# Antibody Fv variants modeled against an ATP synthase epsilon chain

Target, ATP synthase epsilon chain from Candidatus Lambdaproteobacteria: MSLILEIITPKARMVEVETTEVTLPGELGELGVLAGHIPLLTSLKSGVLRYQSVKETKAFAIHFGFAEIFNNRVTVLAKEAEAGALIDGAHAQAEVQRLHEALNSCEKSSKEEAKLIQELTKAETRLLASKS

Starting Fv, heavy (HC) and light (LC) variable domains: VH: DVQLQESGPSLVKPSQTLSLTCSVTGDSITSGVWSWIRKFPGNRLEYMGYVFFEEDTYYNPSLKSRISITRDTSKNQYYLDLNSVTTEDTATYYCANLFSDYWGQGTLVTVSA VL: DIVLTQSPATLSVTPGNSVSLSCRASQSINSYLHWYQQKSHESPRLLIKYATDLMSGIPSRFSGSGSGTDFTLSINSVETEDFGMYFCQQRQEEPYTFGGGTKLEIK

Predicted starting complex, target first:
Amino acid sequence: MSLILEIITPKARMVEVETTEVTLPGELGELGVLAGHIPLLTSLKSGVLRYQSVKETKAFAIHFGFAEIFNNRVTVLAKEAEAGALIDGAHAQAEVQRLHEALNSCEKSSKEEAKLIQELTKAETRLLASKS
Amino acid sequence: DVQLQESGPSLVKPSQTLSLTCSVTGDSITSGVWSWIRKFPGNRLEYMGYVFFEEDTYYNPSLKSRISITRDTSKNQYYLDLNSVTTEDTATYYCANLFSDYWGQGTLVTVSA
Amino acid sequence: DIVLTQSPATLSVTPGNSVSLSCRASQSINSYLHWYQQKSHESPRLLIKYATDLMSGIPSRFSGSGSGTDFTLSINSVETEDFGMYFCQQRQEEPYTFGGGTKLEIK
């Protein structure tokens, strides 16, 4: 038995594929989905979505999302989603370094700190997705 | 098959709020992007906005704060509210899903004193 | 906002002949360009998504080409059922915008 994975953004349907396994960055932790999974609605944190394609695992960076699992279909809704294969890993790594340095020099518990943490989380997610 | 159906008034007076309902069958509105699009006299189409998961929304800046798009997942419906209408808001209003694969039949709303 | 300019505004054709409809974007929209047909008293119908991808159930006489800023919808051997309005739409960036349309009419 197999799953249908969709990744949908307001811009595009990024993915519609048959797969055997999907790993989601759930708010409460990583969620593995196989065929026969019970119905579930869950929010997704910024993180890497992984799925099986033939003989390789493919990855997407998800930035603020939601997932519905129903009847062997995993529908991921995201404001932004990026295929790991299309992410410039060197650039993502440089952004992680830059944001770490900015965070070290900013005022604790400030509005600037909160924004930098969000940007860093996004950059780290993009870096992880690029290393698939 | 997915079907969308608009309902609401066909005539609204200037300065009032235009309120429309889109009823969806054949799919759950919890999964997808659900849009409102309008067509003015003269065949000009305007993308008005959408509602997305967890009540996330997008509104065309041309409509500023006059527009509100909401949904009720228990009824499988989503809604358009357009405040302070003028005669320039006279148009056929369509609901549509992501990429507009499926459109409602459209409802003509005339704004007239 | 990204402006889509469709040309010609009106295209008169004898059934059996082939036509091309143009959509030009004011900036690159990559391949995030979609084509719709709207006949009188009907809702718009998606013909082609992502510039080239023909929708299921649409006759193969329809095809799309282009990327970046210049896009074309082609209809080989126009049939009487093809007359109506044609719109392009971009979804590269919000606000998503439509072209002004091309009316395809019988010559």
């Amino acid at each position: 038995m197999s799953l249908i994975l969709e990744i949908i953004t307001p811009k595009a349907r990024m993915v519609e594929v048959e797969t055997t396994e999907v790993t989601l960055p759930g708010e409460l932790g990583e969620l593995g989905v196989l065929a026969g999974h019970i119905p579930l609605l869950t929010s997704l944190k910024s993180g890497v979505l992984r799925y099986q394609s033939v003989k390789e695992t493919k990855a997407f960076a998800i930035h603020f999302g939601f997932a519905e699992i129903f009847n062997n279909r995993v529908t991921v809704l995201a404001k932004e989603a990026e295929a790991g294969a299309l992410i410039d890993g060197a650039h993502a790594q440089a952004e992680v370094q830059r944001l770490h340095e900015a965070l070290n020099s900013c005022e604790k518990s400030s509005k600037e700190e909160a924004k930098l943490i969000q940007e860093l989380t996004k950059a780290e997610t993009r870096l992880l997705a690029s290393k698939s | 098959d997915v079907q969308l159906q608009e309902s609401g008034p066909s005539l609204v007076k200037p300065s009032q709020t235009l309120s429309l309902t889109c009823s969806v069958t054949g799919d759950s509105i919890t999964s997808g992007v659900w849009s409102w699009i309008r067509k003015f006299p003269g065949n000009r189409l305007e993308y008005m906005g959408y509602v997305f998961f967890e009540e996330d929304t997008y509104y065309n800046p041309s409509l500023k704060s006059r527009i509100s798009i909401t949904r009720d997942t228990s009824k499988n419906q989503y809604y358009l509210d357009l405040n302070s209408v003028t005669t320039e808001d006279t148009a056929t209003y369509y609901c549509a899903n992501l990429f507009s694969d499926y459109w409602g039949q459209g409802t003509l709303v005339t704004v007239s004193a | 906002d990204i402006v889509l300019t469709q040309s010609p505004a009106t295209l008169s054709v004898t059934p059996g002949n082939s036509v091309s409809l143009s959509c030009r974007a004011s900036q690159s929209i990559n391949s995030y360009l979609h084509w719709y047909q709207q006949k009188s008293h009907e809702s718009p119908r998606l013909l082609i998504k992502y510039a080239t991808d023909l929708m299921s159930g649409i006759p193969s006489r329809f095809s799309g080409s282009g990327s970046g800023t210049d896009f074309t919808l082609s209809i080989n051997s126009v049939e009487t059922e093809d007359f109506g309005m044609y719109f392009c739409q971009q979804r590269q960036e919000e606000p998503y915008t439509f072209g002004g349309g091309t009316k395809l009419e019988i010559k």

The site comprised target strand residues Ile8, Thr9, Ala12, Arg13, Ser43, Gly65, Phe66, Glu68, Thr75, Leu77 and Ala78, and loop residues Pro10, Lys11, Phe64 and Lys79. In the starting design, CDR-H2 covered the largely hydrophobic surface around target Phe66 and Leu77, while CDR-H3 and the LC loops met target Pro10 through Arg13.

All structures and binding effects here were computed, and none was measured. Binder residues are marked HC or LC and numbered sequentially along each chain, without an antibody numbering scheme.

## 1. HC p.Phe99Asp

Our calculations indicated that HC p.Phe99Asp favored complex formation. In CDR-H3, the phenylalanine had packed against target Lys11, Ala12 and Arg13, whereas the aspartate only grazed Ile8, Thr9, Ala12 and Arg13. Elsewhere, HC Val33 and LC Tyr96 gained packing on target Pro10, and LC Tyr96 formed a hydrogen bond to the target Lys11 backbone. A smaller, acidic residue may have suited this basic segment and let its neighbors settle closer. The mutation was carried forward.

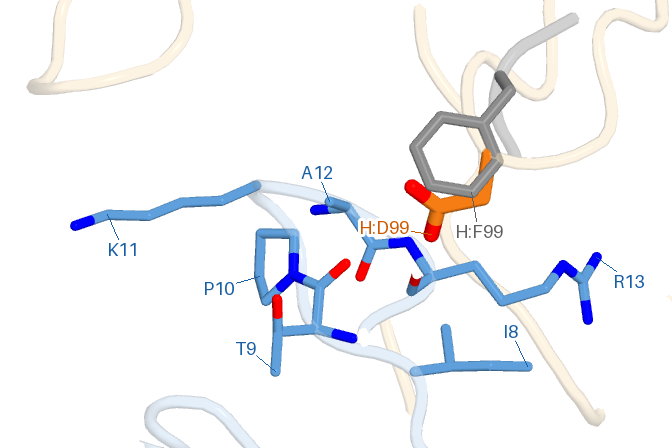
HC p.Phe99Asp is shown beside target Ile8 through Arg13, with the old side chain in gray, the new one in orange and target residues in blue. Throughout, dashed lines are the polar contacts of just the one model drawn; the text follows the consensus of the predictions, so the two can differ.

## 2. HC p.Val33Ala

HC p.Val33Ala was predicted to make the binder far less adherent to the target. Both side chains at this CDR-H1 position packed on target Pro10, and HC Phe52 gained contact with target Thr9. The contacts alone did not explain so large a loss, although alanine would cover less of the proline ring. Valine was retained.

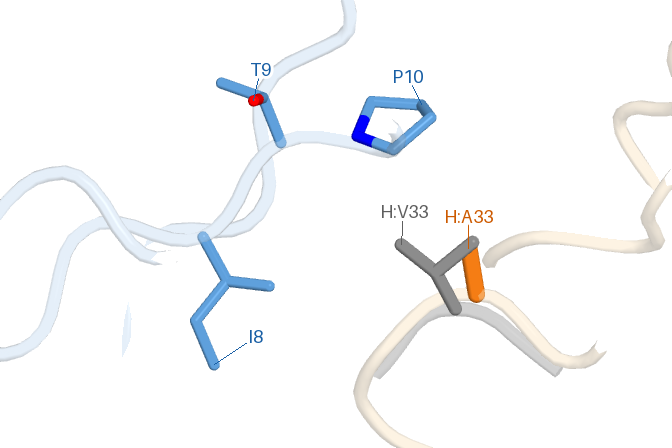
HC p.Val33Ala is shown with target Ile8, Thr9 and Pro10.

## 3. HC p.Val33Ile/p.Asp99Asn

The modeled complex suggested that HC p.Val33Ile/p.Asp99Asn loosened binding relative to the best design so far. HC Ile33 reached beyond target Pro10 to Ile8 and Thr9, while HC Asn99 packed on target Ile8 and hydrogen-bonded to the Thr9 backbone. HC Glu54 also gained a hydrogen bond to target Ser43.

However, HC Phe52 lost its packing on target Pro10, HC Phe53 left target Ala78, and LC Tyr96 lost its bond to the target Lys11 backbone. The new contacts seemed to displace more useful ones, but the effects of added bulk and lost charge could not be separated. Neither mutation was kept.

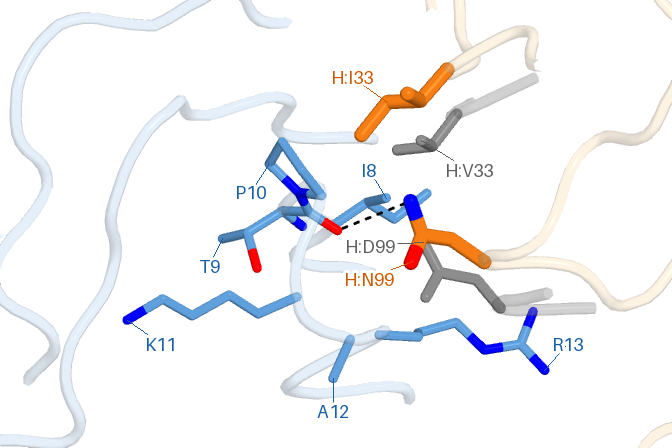
HC p.Val33Ile/p.Asp99Asn is shown with target Ile8 through Arg13.

## 4. LC p.Tyr96Gly

LC p.Tyr96Gly would, by prediction, severely compromise binding. This CDR-L3 tyrosine had set its ring against target Pro10 and hydrogen-bonded to the Lys11 backbone. Glycine made no stable contact, and the hydrogen bond from HC Tyr50 to target Lys79 also disappeared. Aromatic rings pack well on proline, so removing this one probably cost the loop an important support. Tyrosine was retained.

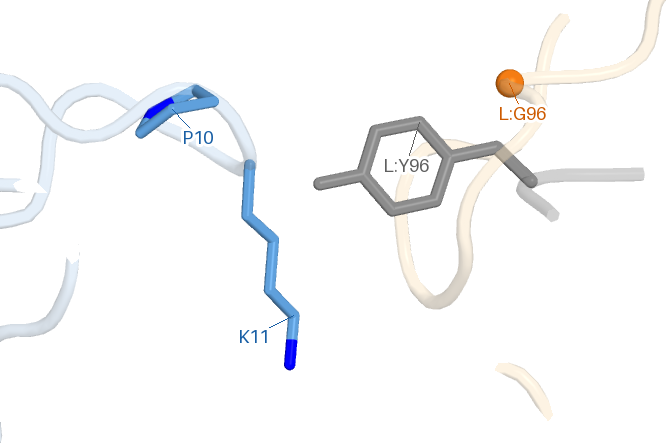
LC p.Tyr96Gly is shown with target Pro10 and Lys11.

## 5. HC p.Ser31Ile / LC p.Arg91Lys

Evaluated in silico, HC p.Ser31Ile / LC p.Arg91Lys appeared to improve the binder. In CDR-H1, serine had only brushed target Ile8, Thr75 and Leu77, whereas isoleucine packed on Glu68 and Leu77. In CDR-L3, arginine had by this stage made only marginal contact with target Pro10, Lys11 and Ala12. Lysine hydrogen-bonded to the Pro10 backbone and packed on Lys11.

HC Asp99 also gained a salt bridge to target Arg13. Added hydrophobic surface and a better-placed hydrogen-bond donor were both plausible contributors, but neither was tested alone. Both mutations joined HC p.Phe99Asp in the best design so far.

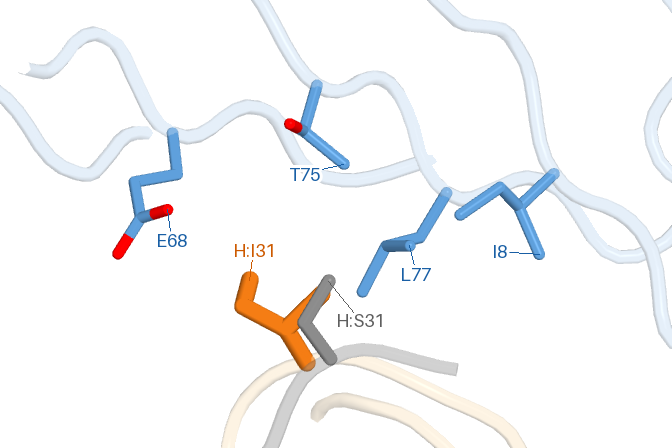
HC p.Ser31Ile is shown with target Ile8, Glu68, Thr75 and Leu77.

## 6. HC p.Phe52Trp/p.Glu54Ile

Calculations indicated that HC p.Phe52Trp/p.Glu54Ile strongly disfavored complex formation. In CDR-H2, tryptophan kept the phenylalanine's contacts with target Pro10, Leu77, Ala78 and Lys79. Isoleucine still packed on target Phe66 but lacked the glutamate's hydrogen bond to Ser43. HC Phe53 exchanged target Gly65 and Ala78 for Leu41, and HC Asp56 stopped packing on target Lys79, suggesting that the loop had been pushed out of place. The pair was rejected.

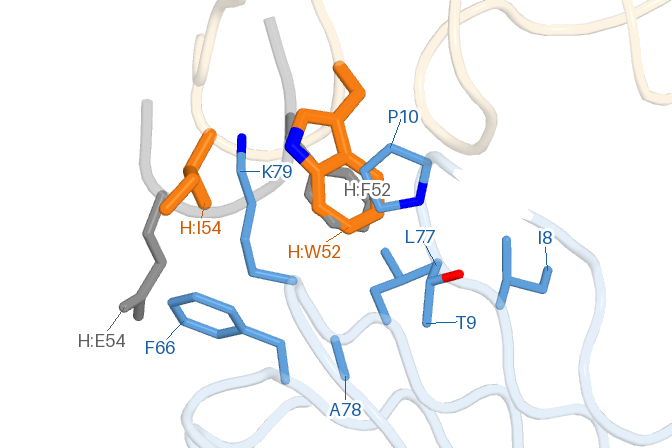
HC p.Phe52Trp/p.Glu54Ile is shown with target Ile8 through Pro10, Phe66 and Leu77 through Lys79.

## 7. HC p.Glu54Ile

HC p.Glu54Ile alone rendered the binder less adherent in the model and was not kept. Packing on target Phe66 persisted, so the lost hydrogen bond to target Ser43 was the likely cost. The decline was smaller than in candidate 6, implying that the bulkier HC Trp52 had added a penalty there.

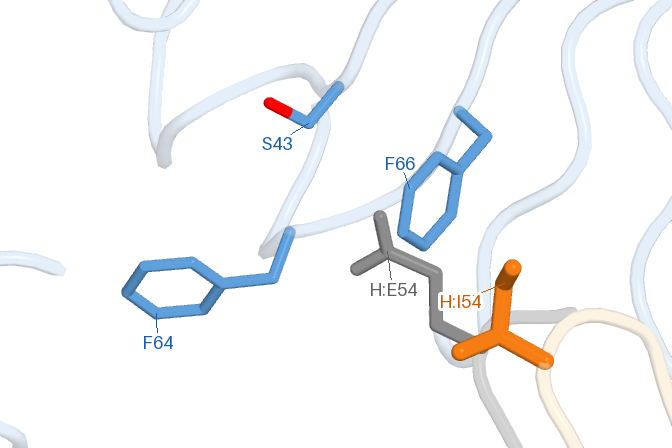
HC p.Glu54Ile is shown with target Ser43, Phe64 and Phe66.

## 8. LC p.Gln92Tyr

The model suggested that LC p.Gln92Tyr loosened binding. Glutamine and tyrosine alike lay at the margin of target Lys11, so the larger CDR-L3 side chain added no packing. Nearby, LC Tyr96 gained a hydrogen bond to the target Pro10 backbone but stopped packing on that residue, possibly an unfavorable exchange. Glutamine was retained.

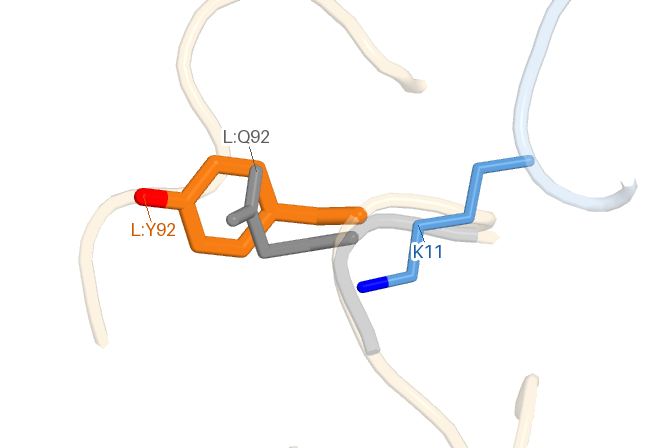
LC p.Gln92Tyr is shown with target Lys11.

## 9. HC p.Asp99Glu

HC p.Asp99Glu would be expected to leave binding essentially unchanged. Aspartate had packed on target Arg13 and formed a salt bridge with it, while the longer glutamate only skimmed Pro10 and Arg13. Negative charge near this basic segment may therefore have mattered more than a particular salt bridge. With no clear gain, aspartate stayed.

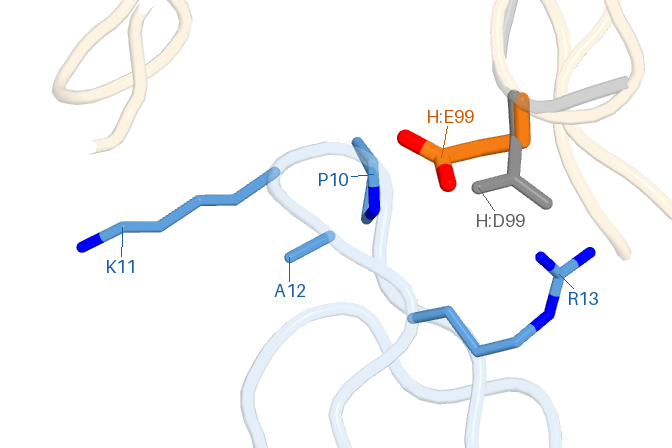
HC p.Asp99Glu is shown with target Pro10 through Arg13.

## 10. LC p.Tyr96Leu

In silico, LC p.Tyr96Leu appeared to be a major setback and was discarded. The complex could not be modeled reliably, so leucine's contacts were unknown. Together with candidate 4, the result suggested that hydrophobic bulk could not replace tyrosine's combination of ring packing on target Pro10 and hydrogen bonding to the Lys11 backbone.

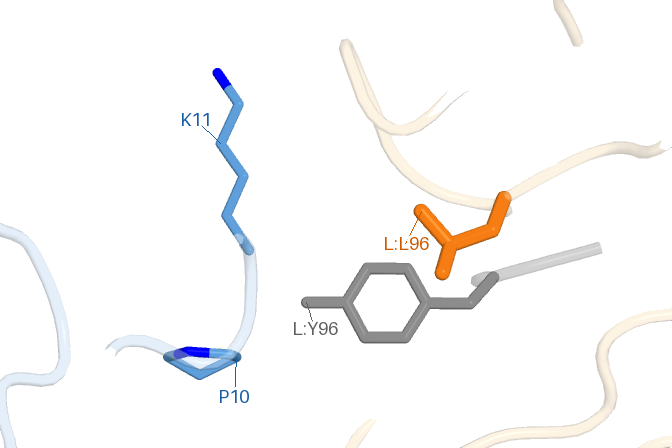
LC p.Tyr96Leu is shown with target Pro10 and Lys11.

## 11. LC p.Tyr32His

Our calculations indicated that LC p.Tyr32His disfavored complex formation. The CDR-L1 tyrosine had packed on target Lys11, but histidine held no consistent contact, and the salt bridge from HC Asp99 to target Arg13 was lost. The smaller, more polar ring probably offered a poorer surface for the lysine's aliphatic chain. Tyrosine was retained.

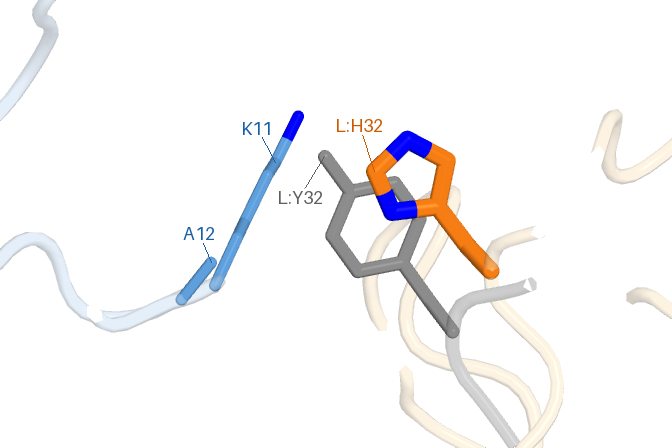
LC p.Tyr32His is shown with target Lys11 and Ala12.

## 12. LC p.Lys91Glu

LC p.Lys91Glu was predicted to make the binder much less adherent and was rejected. Lysine had packed on target Lys11 and bonded to the Pro10 backbone, whereas the variant had no trustworthy placement on the target. A carboxylate cannot donate a hydrogen bond to a backbone carbonyl, which may have outweighed any attraction to the target's nearby basic residues.

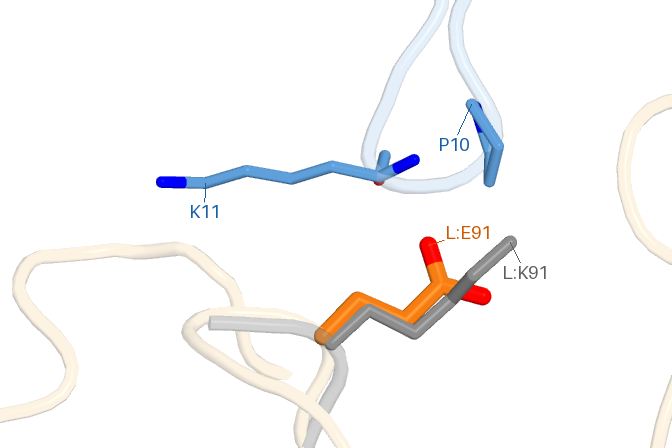
LC p.Lys91Glu is shown with target Pro10 and Lys11, with the variant superimposed on the earlier design's pose.

## 13. LC p.Tyr32Asp

The modeled complex suggested that LC p.Tyr32Asp greatly loosened binding. Despite its complementary charge, aspartate made no lasting contact in place of tyrosine's packing on target Lys11. HC Asp99 lost its salt bridge to target Arg13, LC Tyr50 left target Ala12, and LC Lys91 lost its bond to the target Pro10 backbone.

New packing by HC Phe52 on target Ile8 and Thr9, and by HC Asp99 on target Ala12, did not compensate. As in candidate 11, the position seemed to need a broad aromatic surface, and tyrosine stayed.

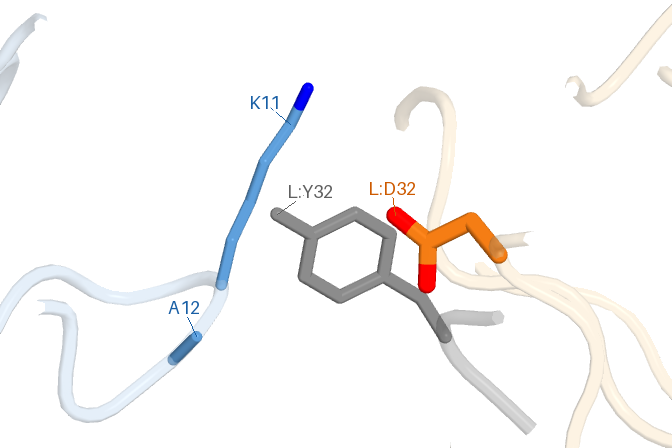
LC p.Tyr32Asp is shown with target Lys11 and Ala12.

## 14. HC p.Phe52Leu/p.Asp99Phe

HC p.Phe52Leu/p.Asp99Phe would be expected to impair binding severely. No dependable complex was obtained. The pair removed both the ring that spanned target Pro10 and Leu77 through Lys79 and the acid that paired with Arg13. Phenylalanine at HC position 99 had already fared worse than aspartate in candidate 1, so the leucine's share of the loss was unknown. Neither mutation was kept.

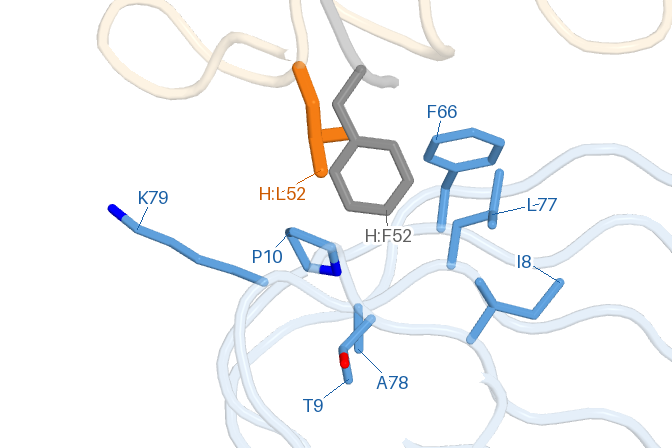
HC p.Phe52Leu is shown with target Ile8 through Pro10, Phe66 and Leu77 through Lys79.

## 15. HC p.Phe52Ser/p.Asp56Glu

Assessed computationally, HC p.Phe52Ser/p.Asp56Glu appeared far inferior and was discarded. The binding geometry was again uncertain. Serine would be too small to replace the phenylalanine's packing, while glutamate kept the charge but lengthened the CDR-H2 side chain that had packed and formed a salt bridge with target Lys79. Either change could have contributed.

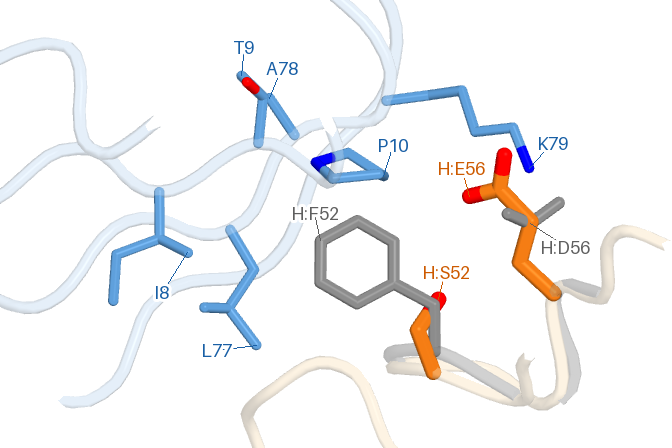
HC p.Phe52Ser/p.Asp56Glu is shown with target Ile8 through Pro10 and Leu77 through Lys79, with the variant superimposed on the earlier design's pose.

## 16. HC p.Thr57Trp

Calculations indicated that HC p.Thr57Trp disfavored complex formation. Like threonine, tryptophan at this CDR-H2 position only grazed target Lys79. HC Phe52 gained packing on target Ile8, but HC Asp99 lost its salt bridge to target Arg13. The local contacts did not explain the decline, and threonine was retained.

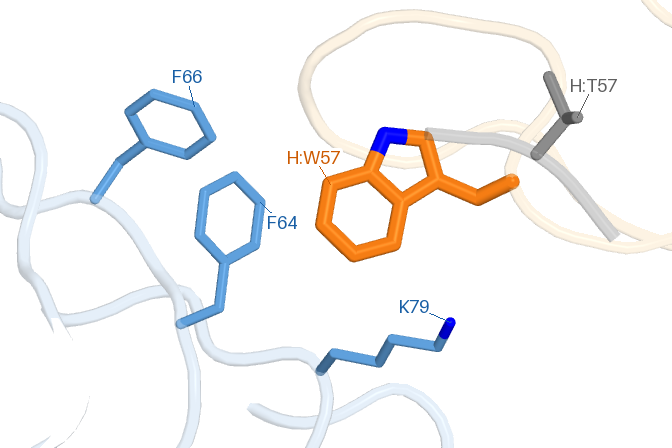
HC p.Thr57Trp is shown with target Phe64, Phe66 and Lys79.

## Best design and target preferences

Candidate 5, carrying HC p.Ser31Ile/p.Phe99Asp and LC p.Arg91Lys, was the best overall. It was predicted to bind far better than the starting design, with moderate confidence in the modeled interface.

Final Fv: VH: DVQLQESGPSLVKPSQTLSLTCSVTGDSITIGVWSWIRKFPGNRLEYMGYVFFEEDTYYNPSLKSRISITRDTSKNQYYLDLNSVTTEDTATYYCANLDSDYWGQGTLVTVSA VL: DIVLTQSPATLSVTPGNSVSLSCRASQSINSYLHWYQQKSHESPRLLIKYATDLMSGIPSRFSGSGSGTDFTLSINSVETEDFGMYFCQQKQEEPYTFGGGTKLEIK

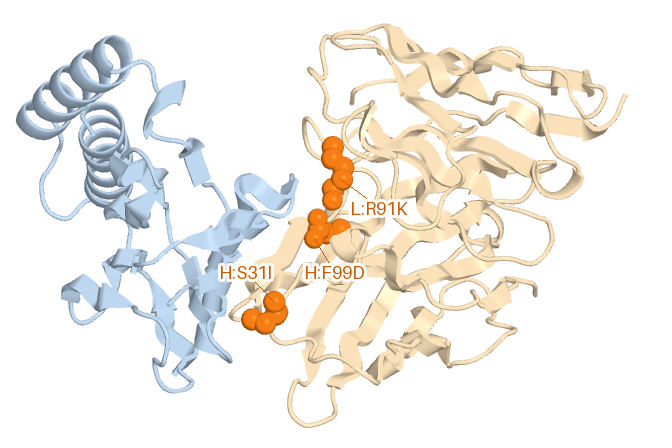
The whole final complex is shown with the target in pale blue, the binder in pale orange and side chains that differ from the start as orange spheres.

The predictions favored close enclosure of target Pro10 and Lys11. This meant valine at HC position 33, tyrosines at LC positions 32 and 96, and a backbone hydrogen-bond donor such as lysine at LC position 91. Beside target Arg13, they favored an acid at HC position 99, with aspartate and glutamate about equal.

On the hydrophobic surface, the preferred design placed HC Phe52 across target Pro10 and Leu77 through Lys79, HC Phe53 over target Phe64 through Phe66, and HC Ile31 against target Leu77. Every replacement of HC Phe52 fared much worse, though always alongside another mutation. At the polar rim, HC Glu54 was favored for its bond to target Ser43. HC Tyr50 and Asp56 engaged target Lys79, and LC Tyr50 bonded to the target Arg13 backbone.

The predictions argued against shrinking the side chains around target Pro10 and Lys11, placing acids at LC positions 32 or 91 merely to match the target's charge, and adding large aromatics at the peripheral HC position 57 or LC position 92.